The target is an antitoxin from a RelE/RelB toxin-antitoxin system of Thermoactinomycetaceae, and its sequence here may cover only one domain. The site combines exposed strands with neighbouring helices and loops, and the binder is a nanobody.

Target: MLMQPALSTDVRKNWSEFFDMVVRGKPQAVQRNRDLAMFIALPHMREILKRYRFTLEIIQEDDGSFTGELQEVDLMWNTDSIDQLKKILAQDLMEYARNYMEEFNLHFHSPNRRDHFPYVLHVLIHDNLVDIVKLIDGDLERT

Starting nanobody: QVQLQESGGGLVQPGGSLRLSCAASGTTISYRLLGWYRQAPGKERELVASISGYDYTHYAESVEGRFTISRDNVKNTLYLQMNSLKPEDTAMYYCRDYHSNSWGQGTQVTVSS

Here is the predicted structure of the unmutated complex.
């Protein structure tokens, strides 16, 4: 590994100093036997995750309603009121992301849902619905 | 490869109840937008109810308060509980998976007066 890991025994002995180095300094690798893990401060994780955004596609149904899809995570909603579409999809996305982490082994090891993980993680590092809506790109009425 | 099979239709008296089932194969229904539609003879197919990946529901005005859409992810099955049935609920009922745009073959509901 090109990054020099700290030994897990040294991290335990000096936990407060190690945590401060992660938060105020840089990402750190930790080694225990042959296992490796990384500690990354939240601002640095935001830089890694910032490109994981959602693309909204809208289809008008034969009955005049609208179906929206977040393509990256395959989430959909159908509504008569196009104005509420992003908000409801963001609510579904928050619940999906929470469920993904609650049942992580189920989702991450599914062939169709492994690639959702960075999107899920990007959602979960935000605080509220308003922030999640800002991750959704797309025109409501454009062709 | 997605296949949907409705069941649970039949003949019922006004005020009665039925529960429709839609068994899915070729995909899991978890986190999918699903719907029930109906078509009466000589009429266009209309949306009856839909359910989002996280159980936000929508109902047609004519059935709200009487019908309940739900799903069982373990059985991979969508349901429509229909209570207080009326003659105007007589139709062929179809389930839909919006993600694959797949439809079932339908199950007949007849409410005789």
């Amino acid at each position: 590994m090109l990054m020099q890991p700290a030994l897990s025994t040294d991290v335990r002995k000096n936990w407060s100093e190690f945590f401060d180095m992660v938060v105020r300094g840089k990402p750190q690798a930790v080694q225990r036997n042959r296992d490796l893990a990384m500690f990354i401060a939240l601002p640095h994780m935001r830089e890694i995750l910032k490109r994981y955004r959602f693309t909204l596609e809208i289809i008008q149904e034969d009955d005049g309603s609208f179906t929206g899809e977040l393509q990256e995570v395959d989430l959909m909603w159908n509504t008569d009121s196009i104005d509420q579409l992003k908000k409801i999809l963001a609510q579904d996305l928050m619940e999906y992301a929470r469920n993904y982490m609650e049942e992580f082994n189920l989702h991450f090891h599914s062939p169709n849902r492994r690639d959702h993980f960075p999107y899920v993680l990007h959602v979960l590092i935000h605080d509220n619905l308003v922030d999640i809506v800002k991750l959704i790109d797309g025109d409501l009425e454009r062709t | 490869q997605v296949q949907l099979q409705e069941s649970g239709g039949g003949l019922v008296q006004p005020g009665g109840s039925l529960r429709l089932s839609c068994a899915a194969s070729g995909t899991t229904i978890s986190y999918r937008l699903l719907g029930w539609y109906r078509q009466a003879p000589g009429k266009e197919r209309e949306l009856v109810a839909s359910i989002s990946g996280y159980d936000y529901t929508h109902y047609a005005e004519s059935v709200e308060g009487r019908f309940t859409i739900s799903r069982d992810n373990v059985k991979n099955t969508l349901y429509l509980q229909m209570n207080s049935l009326k003659p105007e609920d007589t139709a062929m009922y179809y389930c839909r998976d919006y993600h694959s745009n797949s439809w079932g073959q339908g199950t007949q509901v007849t409410v005789s007066s």

Every structure and binding outcome below is computed; none comes from measurement. Numbering runs sequentially along each chain, without an antibody scheme. Mutations are always in the nanobody, and each mutant is compared with its parent, the best design so far.

## Mutant 1: L33M/Y98W

L33 in CDR1 rests on the target's strand residues M76, W77 and N78, and Y98 in CDR3 also meets N78. The bottom line on L33M/Y98W is that predicted binding is essentially unaffected. The mutant cannot be placed reliably, so contacts offer no explanation. The starting design remains the parent.

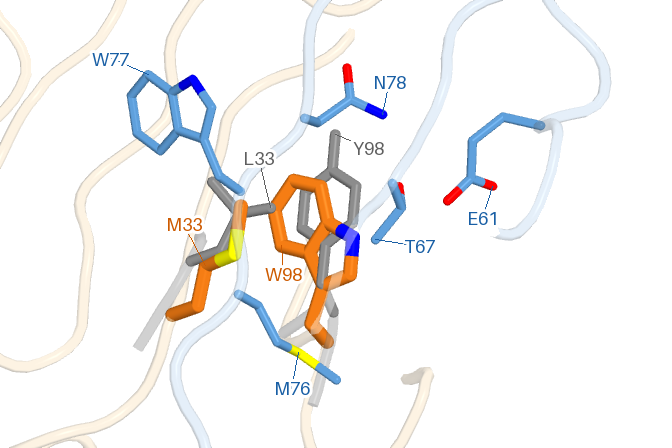
L33M/Y98W near target M76, W77 and N78, with old side chains gray, new ones orange and target residues blue. In every panel, a dashed line is a polar contact in that particular model; some don't hold up in repeat predictions, and the text doesn't count them.

## Mutant 2: Y54N/Y56H

In CDR2, Y54 lies against target helix residues D92, E95, Y96 and N99, while Y56 touches W77, Q91 and D92. The variant's predicted affinity is higher than the parent's. N54 hydrogen-bonds to the D92 backbone and touches E95; H56 keeps W77 and hydrogen-bonds to E95. Elsewhere, nanobody Y31 trades target N99 for R113, and nanobody S52 loses its bond to D92. The new polar contacts may help, though neither mutation can be credited alone. This becomes the parent.

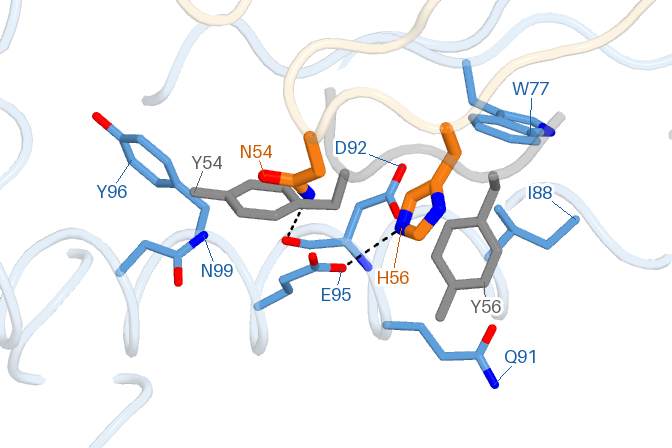
Y54N/Y56H with target W77, D92 and E95.

## Mutant 3: Y31Q/R96H

Y31 in CDR1 contacts target Y96, H107 and R113, hydrogen-bonding to H107. The nanobody's R96, in CDR3, forms a salt bridge with target E61. Modelled binding after Y31Q/R96H is far worse than the parent's, and no dependable pose emerges. Losing the aromatic ring, the charge pair or both could be responsible.

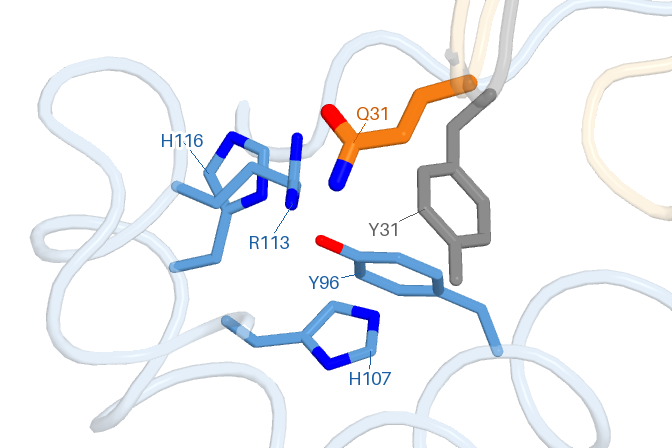
Y31Q, laid onto the parent's pose, near target Y96, H107 and R113.

## Mutant 4: Y98N

Y98 leans on target N78. The short version for Y98N is that much worse binding is predicted. The mutant's placement is uncertain, but a small amide probably cannot cover the strand as the tyrosine ring does.

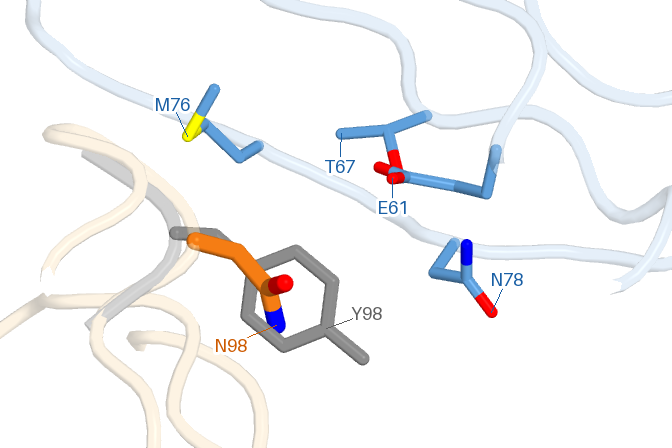
Y98N, laid onto the parent's pose, near target M76 and N78.

## Mutant 5: Y31S

Here Y31, with its contacts to target Y96, H107 and R113, is changed alone. The Y31S variant looks, in the model, like a far worse binder than the parent, and its position is unresolved. Serine retains a hydroxyl but presumably lacks the reach and surface to bridge those residues.

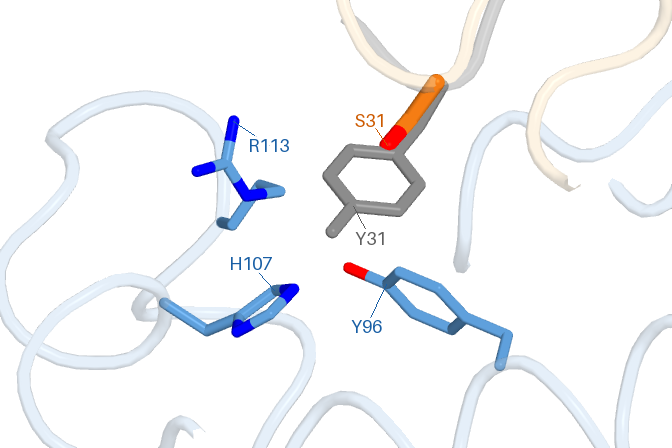
Y31S, laid onto the parent's pose, near target Y96, H107 and R113.

## Mutant 6: S30D

S30 in CDR1 only grazes the target's loop residue R113. For S30D, the bottom line is no real change in predicted binding. D30 forms a salt bridge with R113, but a peripheral charge pair may barely repay the cost of displacing water. The parent is retained.

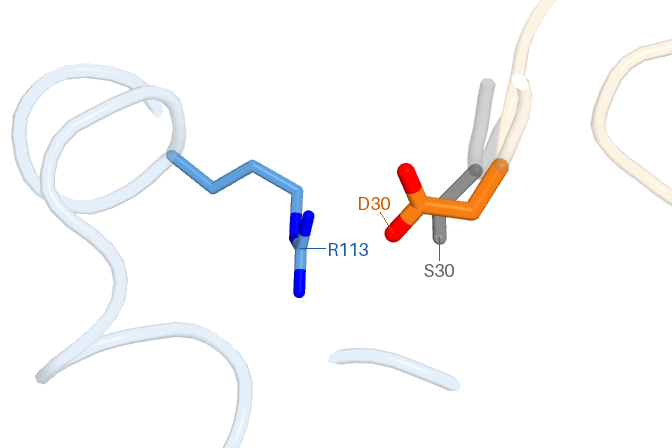
S30D beside target R113.

## Mutant 7: L33I/Y98W

L33 covers target M76, W77 and N78, and Y98 adjoins N78. This variant's computed affinity is much lower than the parent's, with no trustworthy pose. Isoleucine's branching near the backbone or tryptophan's bulk may fit poorly. Y98W was part of a neutral pair earlier, but on a different parent, so the blame cannot be assigned.

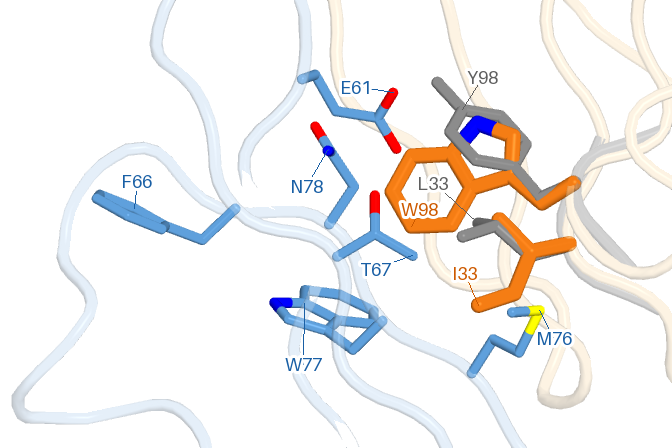
L33I/Y98W, laid onto the parent's pose, near target M76, W77 and N78.

## Mutant 8: H99N

H99 in CDR3 touches target D74 and M76 and hydrogen-bonds to the D74 backbone. Predicted binding after H99N is worse than the parent's. N99 preserves the backbone bond and the M76 contact but no longer rests against D74, suggesting that the ring's surface matters too.

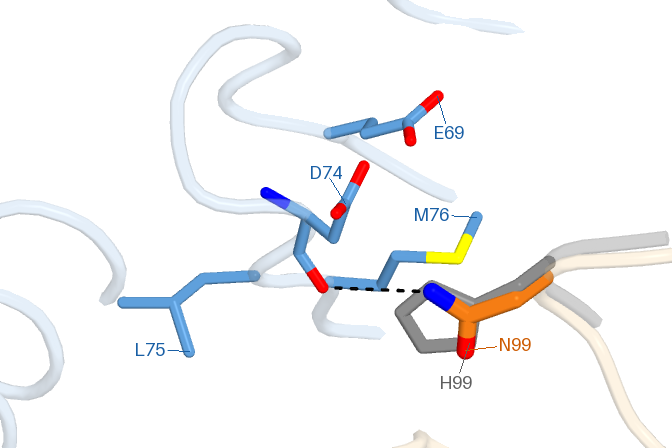
H99N with target D74, L75 and M76.

## Mutant 9: S52W

S52 in CDR2 sits against target W77. In short, S52W is expected to bind far worse. The model finds no settled arrangement, plausibly because an indole cannot fit the space that serine occupies.

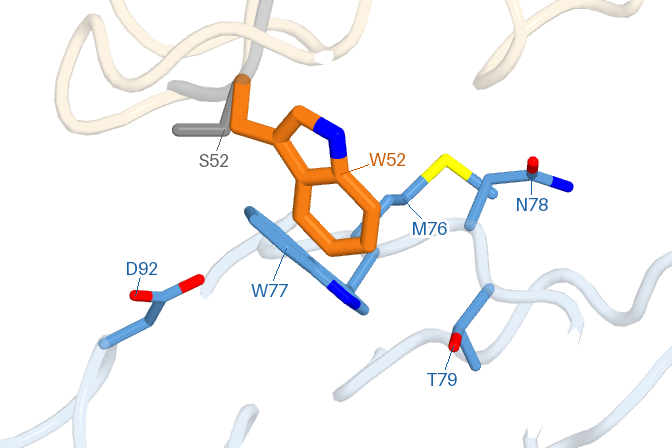
S52W, laid onto the parent's pose, near target W77 and D92.

## Mutant 10: Y31L/L33I

Y31 reaches target Y96, H107 and R113, while L33 lies over M76, W77 and N78. The Y31L/L33I variant is modelled as a much poorer binder than the parent, and its docking is uncertain. Leucine cannot supply tyrosine's hydrogen bond to H107, although L33I may share responsibility.

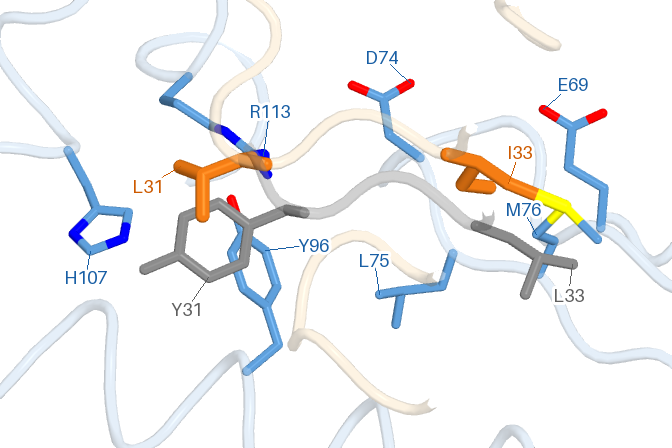
Y31L/L33I with target M76, Y96, H107 and R113.

## Mutant 11: N54F

N54 hydrogen-bonds to the backbone of target D92 and touches E95. The bottom line on N54F is greatly improved predicted binding. F54 lies against D92, E95 and Y96. Nanobody S52 regains its bond to D92, while H56 exchanges its E95 bond for one to Q91 and meets I88. A nonpolar ring probably suits Y96 and the aliphatic stems of the acidic side chains. This mutant is the new parent.

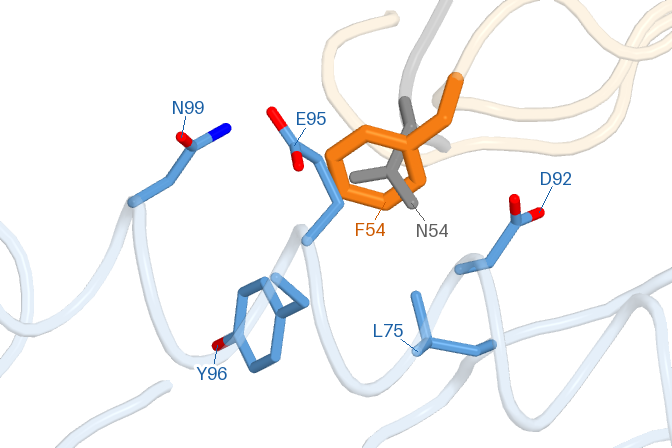
N54F with target D92, E95 and Y96.

## Mutant 12: F54H

F54 rests on target D92, E95 and Y96. The F54H variant's predicted affinity is far below the parent's. H54 has the same neighbours, but nanobody H56 loses I88 and its bond to Q91. A smaller, more polar ring apparently fills this site less well and may unsettle the loop.

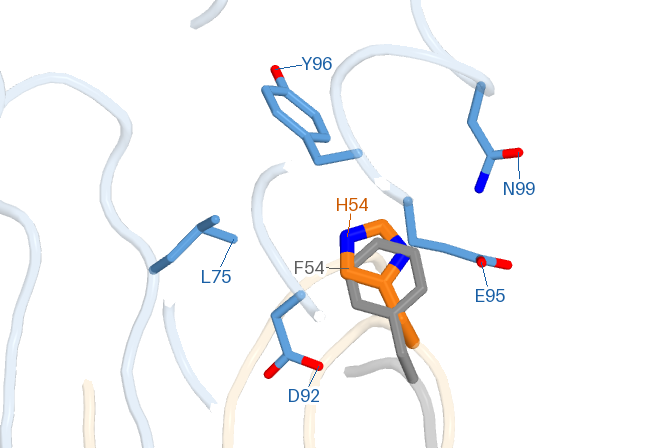
F54H with target D92, E95 and Y96.

## Mutant 13: H99I

H99 contacts target D74 and M76, with a hydrogen bond to the D74 backbone. Computed binding after H99I is much worse than the parent's. I99 touches both residues and nanobody Y98 gains M76, but the bond disappears. Since asparagine kept that bond and cost less, it probably matters.

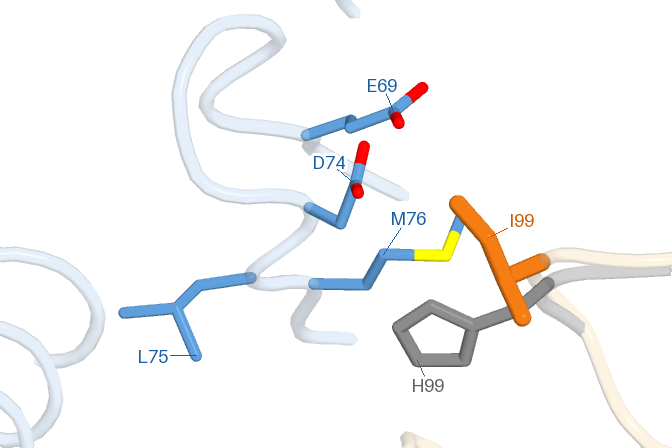
H99I with target D74, L75 and M76.

## Mutant 14: H58R

H58 in CDR2 touches target W77 and D80 and hydrogen-bonds to D80. The short version for H58R is that better binding is predicted. R58 runs along W77, N78 and T79, hydrogen-bonds to N78 through both its side chain and its backbone, and forms a salt bridge with D80. Arginine's length and charge seem well matched to a strand ending in an acidic residue. H58R joins the parent.

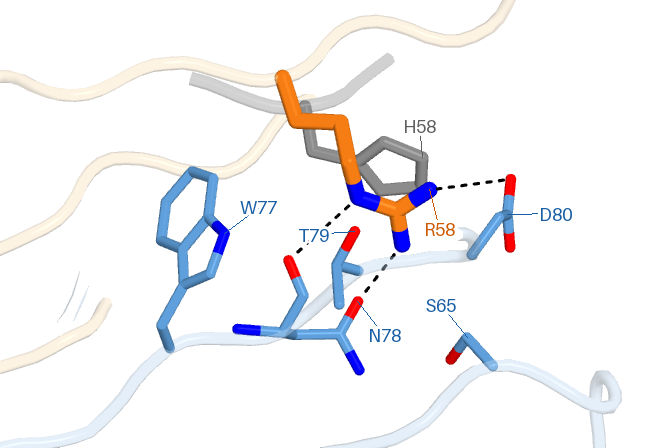
H58R with target W77, N78, T79 and D80.

## Mutant 15: I51V

I51 in CDR2 has no consistent contact with the target. In the model, I51V looks like neither a better nor a worse binder. V51 also stays clear, so the missing carbon presumably matters little to the interface. The parent stands.

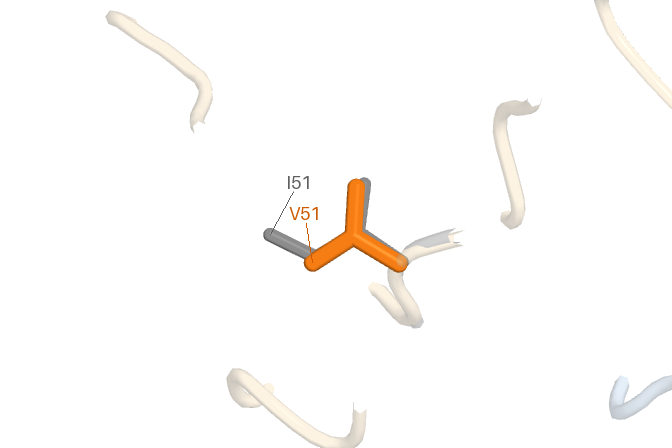
I51V, with no target residue close enough to be drawn.

## Mutant 16: T28W/L33I

T28 in CDR1 brushes target R113, and L33 sits on M76, W77 and N78. The bottom line on T28W/L33I is far poorer predicted binding. W28 makes no lasting contact, while I33 keeps leucine's partners. Nanobody F54 gains target L75, but the bonds from S52 to D92 and from H56 to Q91 are lost. Either mutation might have shifted CDR2.

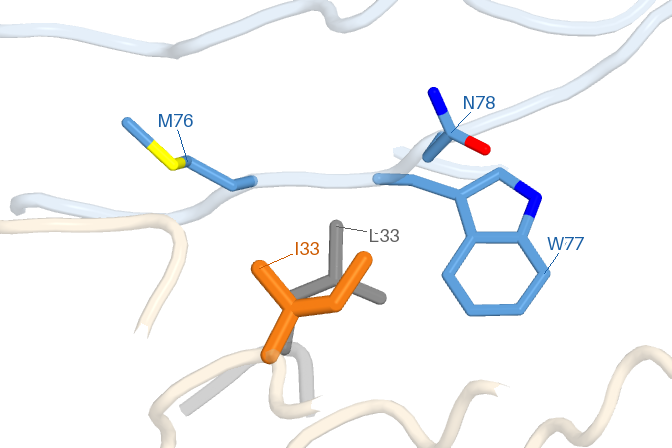
L33I with target M76, W77 and N78.

## Mutant 17: Y98I/H99Y

Y98 meets target N78, while H99 touches L75 and M76 and bonds to the D74 backbone. This variant's modelled affinity is much lower than the parent's. I98 merely skims T67 and M76, and Y99 contacts D74 and M76 without the backbone bond. Both losses echo the earlier single mutants, and either could contribute.

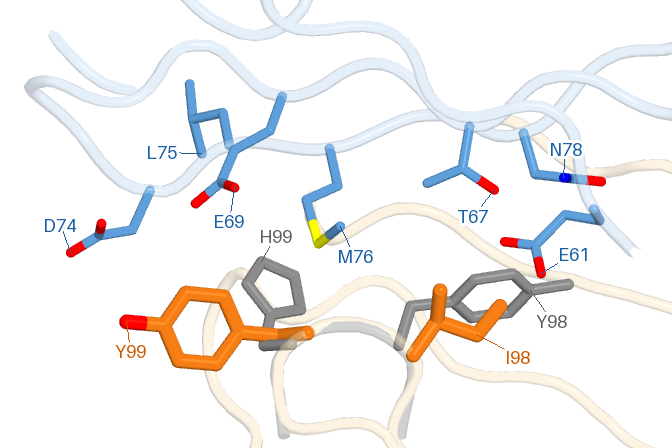
Y98I/H99Y with target T67, D74, M76 and N78.

## Mutant 18: S52V/F54Y

S52 touches target W77 and hydrogen-bonds to D92, while F54 lies on D92, E95 and Y96. Predicted binding after S52V/F54Y is far worse than the parent's, and no reliable pose is found. Valine cannot make serine's bond, and tyrosine adds a hydroxyl that may be hard to accommodate; the effects cannot be separated.

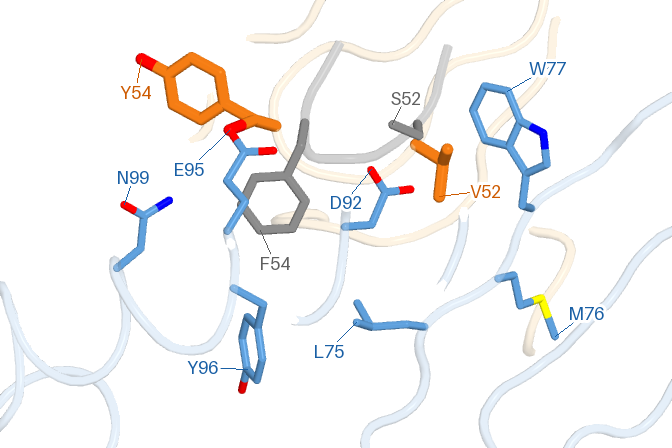
S52V/F54Y with target W77, D92, E95 and Y96.

## What the target wants

The best design is mutant 14, which carries Y54F/Y56H/H58R relative to the start. It is predicted to bind far better than the starting nanobody, with a confidently modelled interface.

Final nanobody: QVQLQESGGGLVQPGGSLRLSCAASGTTISYRLLGWYRQAPGKERELVASISGFDHTRYAESVEGRFTISRDNVKNTLYLQMNSLKPEDTAMYYCRDYHSNSWGQGTQVTVSS

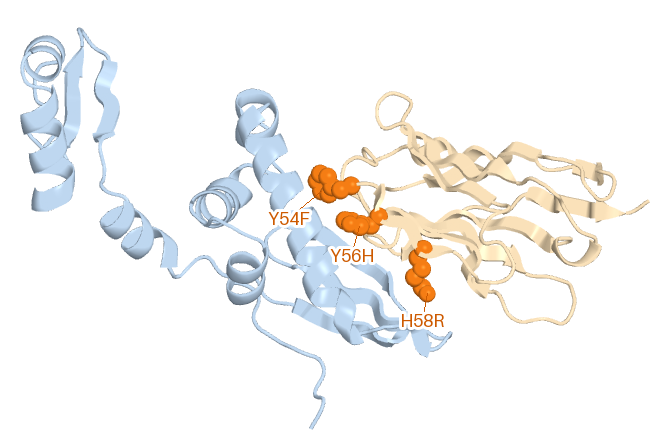
The final complex, with the target pale blue, the nanobody pale orange and side chains that differ from the start as orange spheres.

Against the target's helices, the predictions favor nanobody rings: phenylalanine at 54, on D92, E95 and Y96, and tyrosine at 31, hydrogen-bonded to H107. Beside target W77, they favor a small serine at 52, bonded to D92. H56 bonds to target Q91 and D92, though its contribution is never isolated.

Along the strands, they favor arginine at 58 for target N78 and D80, tyrosine at 98 against N78, and histidine at 99 for the D74 backbone. Nanobody L33, over target M76 to N78, and R96, paired with E61, are prudent to keep, although neither is changed alone.

The predictions argue against shrinking positions 31 or 98, adding bulk at 52, placing histidine at 54, or giving up the hydrogen bond at 99. Every mutant containing L33I also fares badly. An extra salt bridge at the rim, from position 30, brings no clear predicted gain.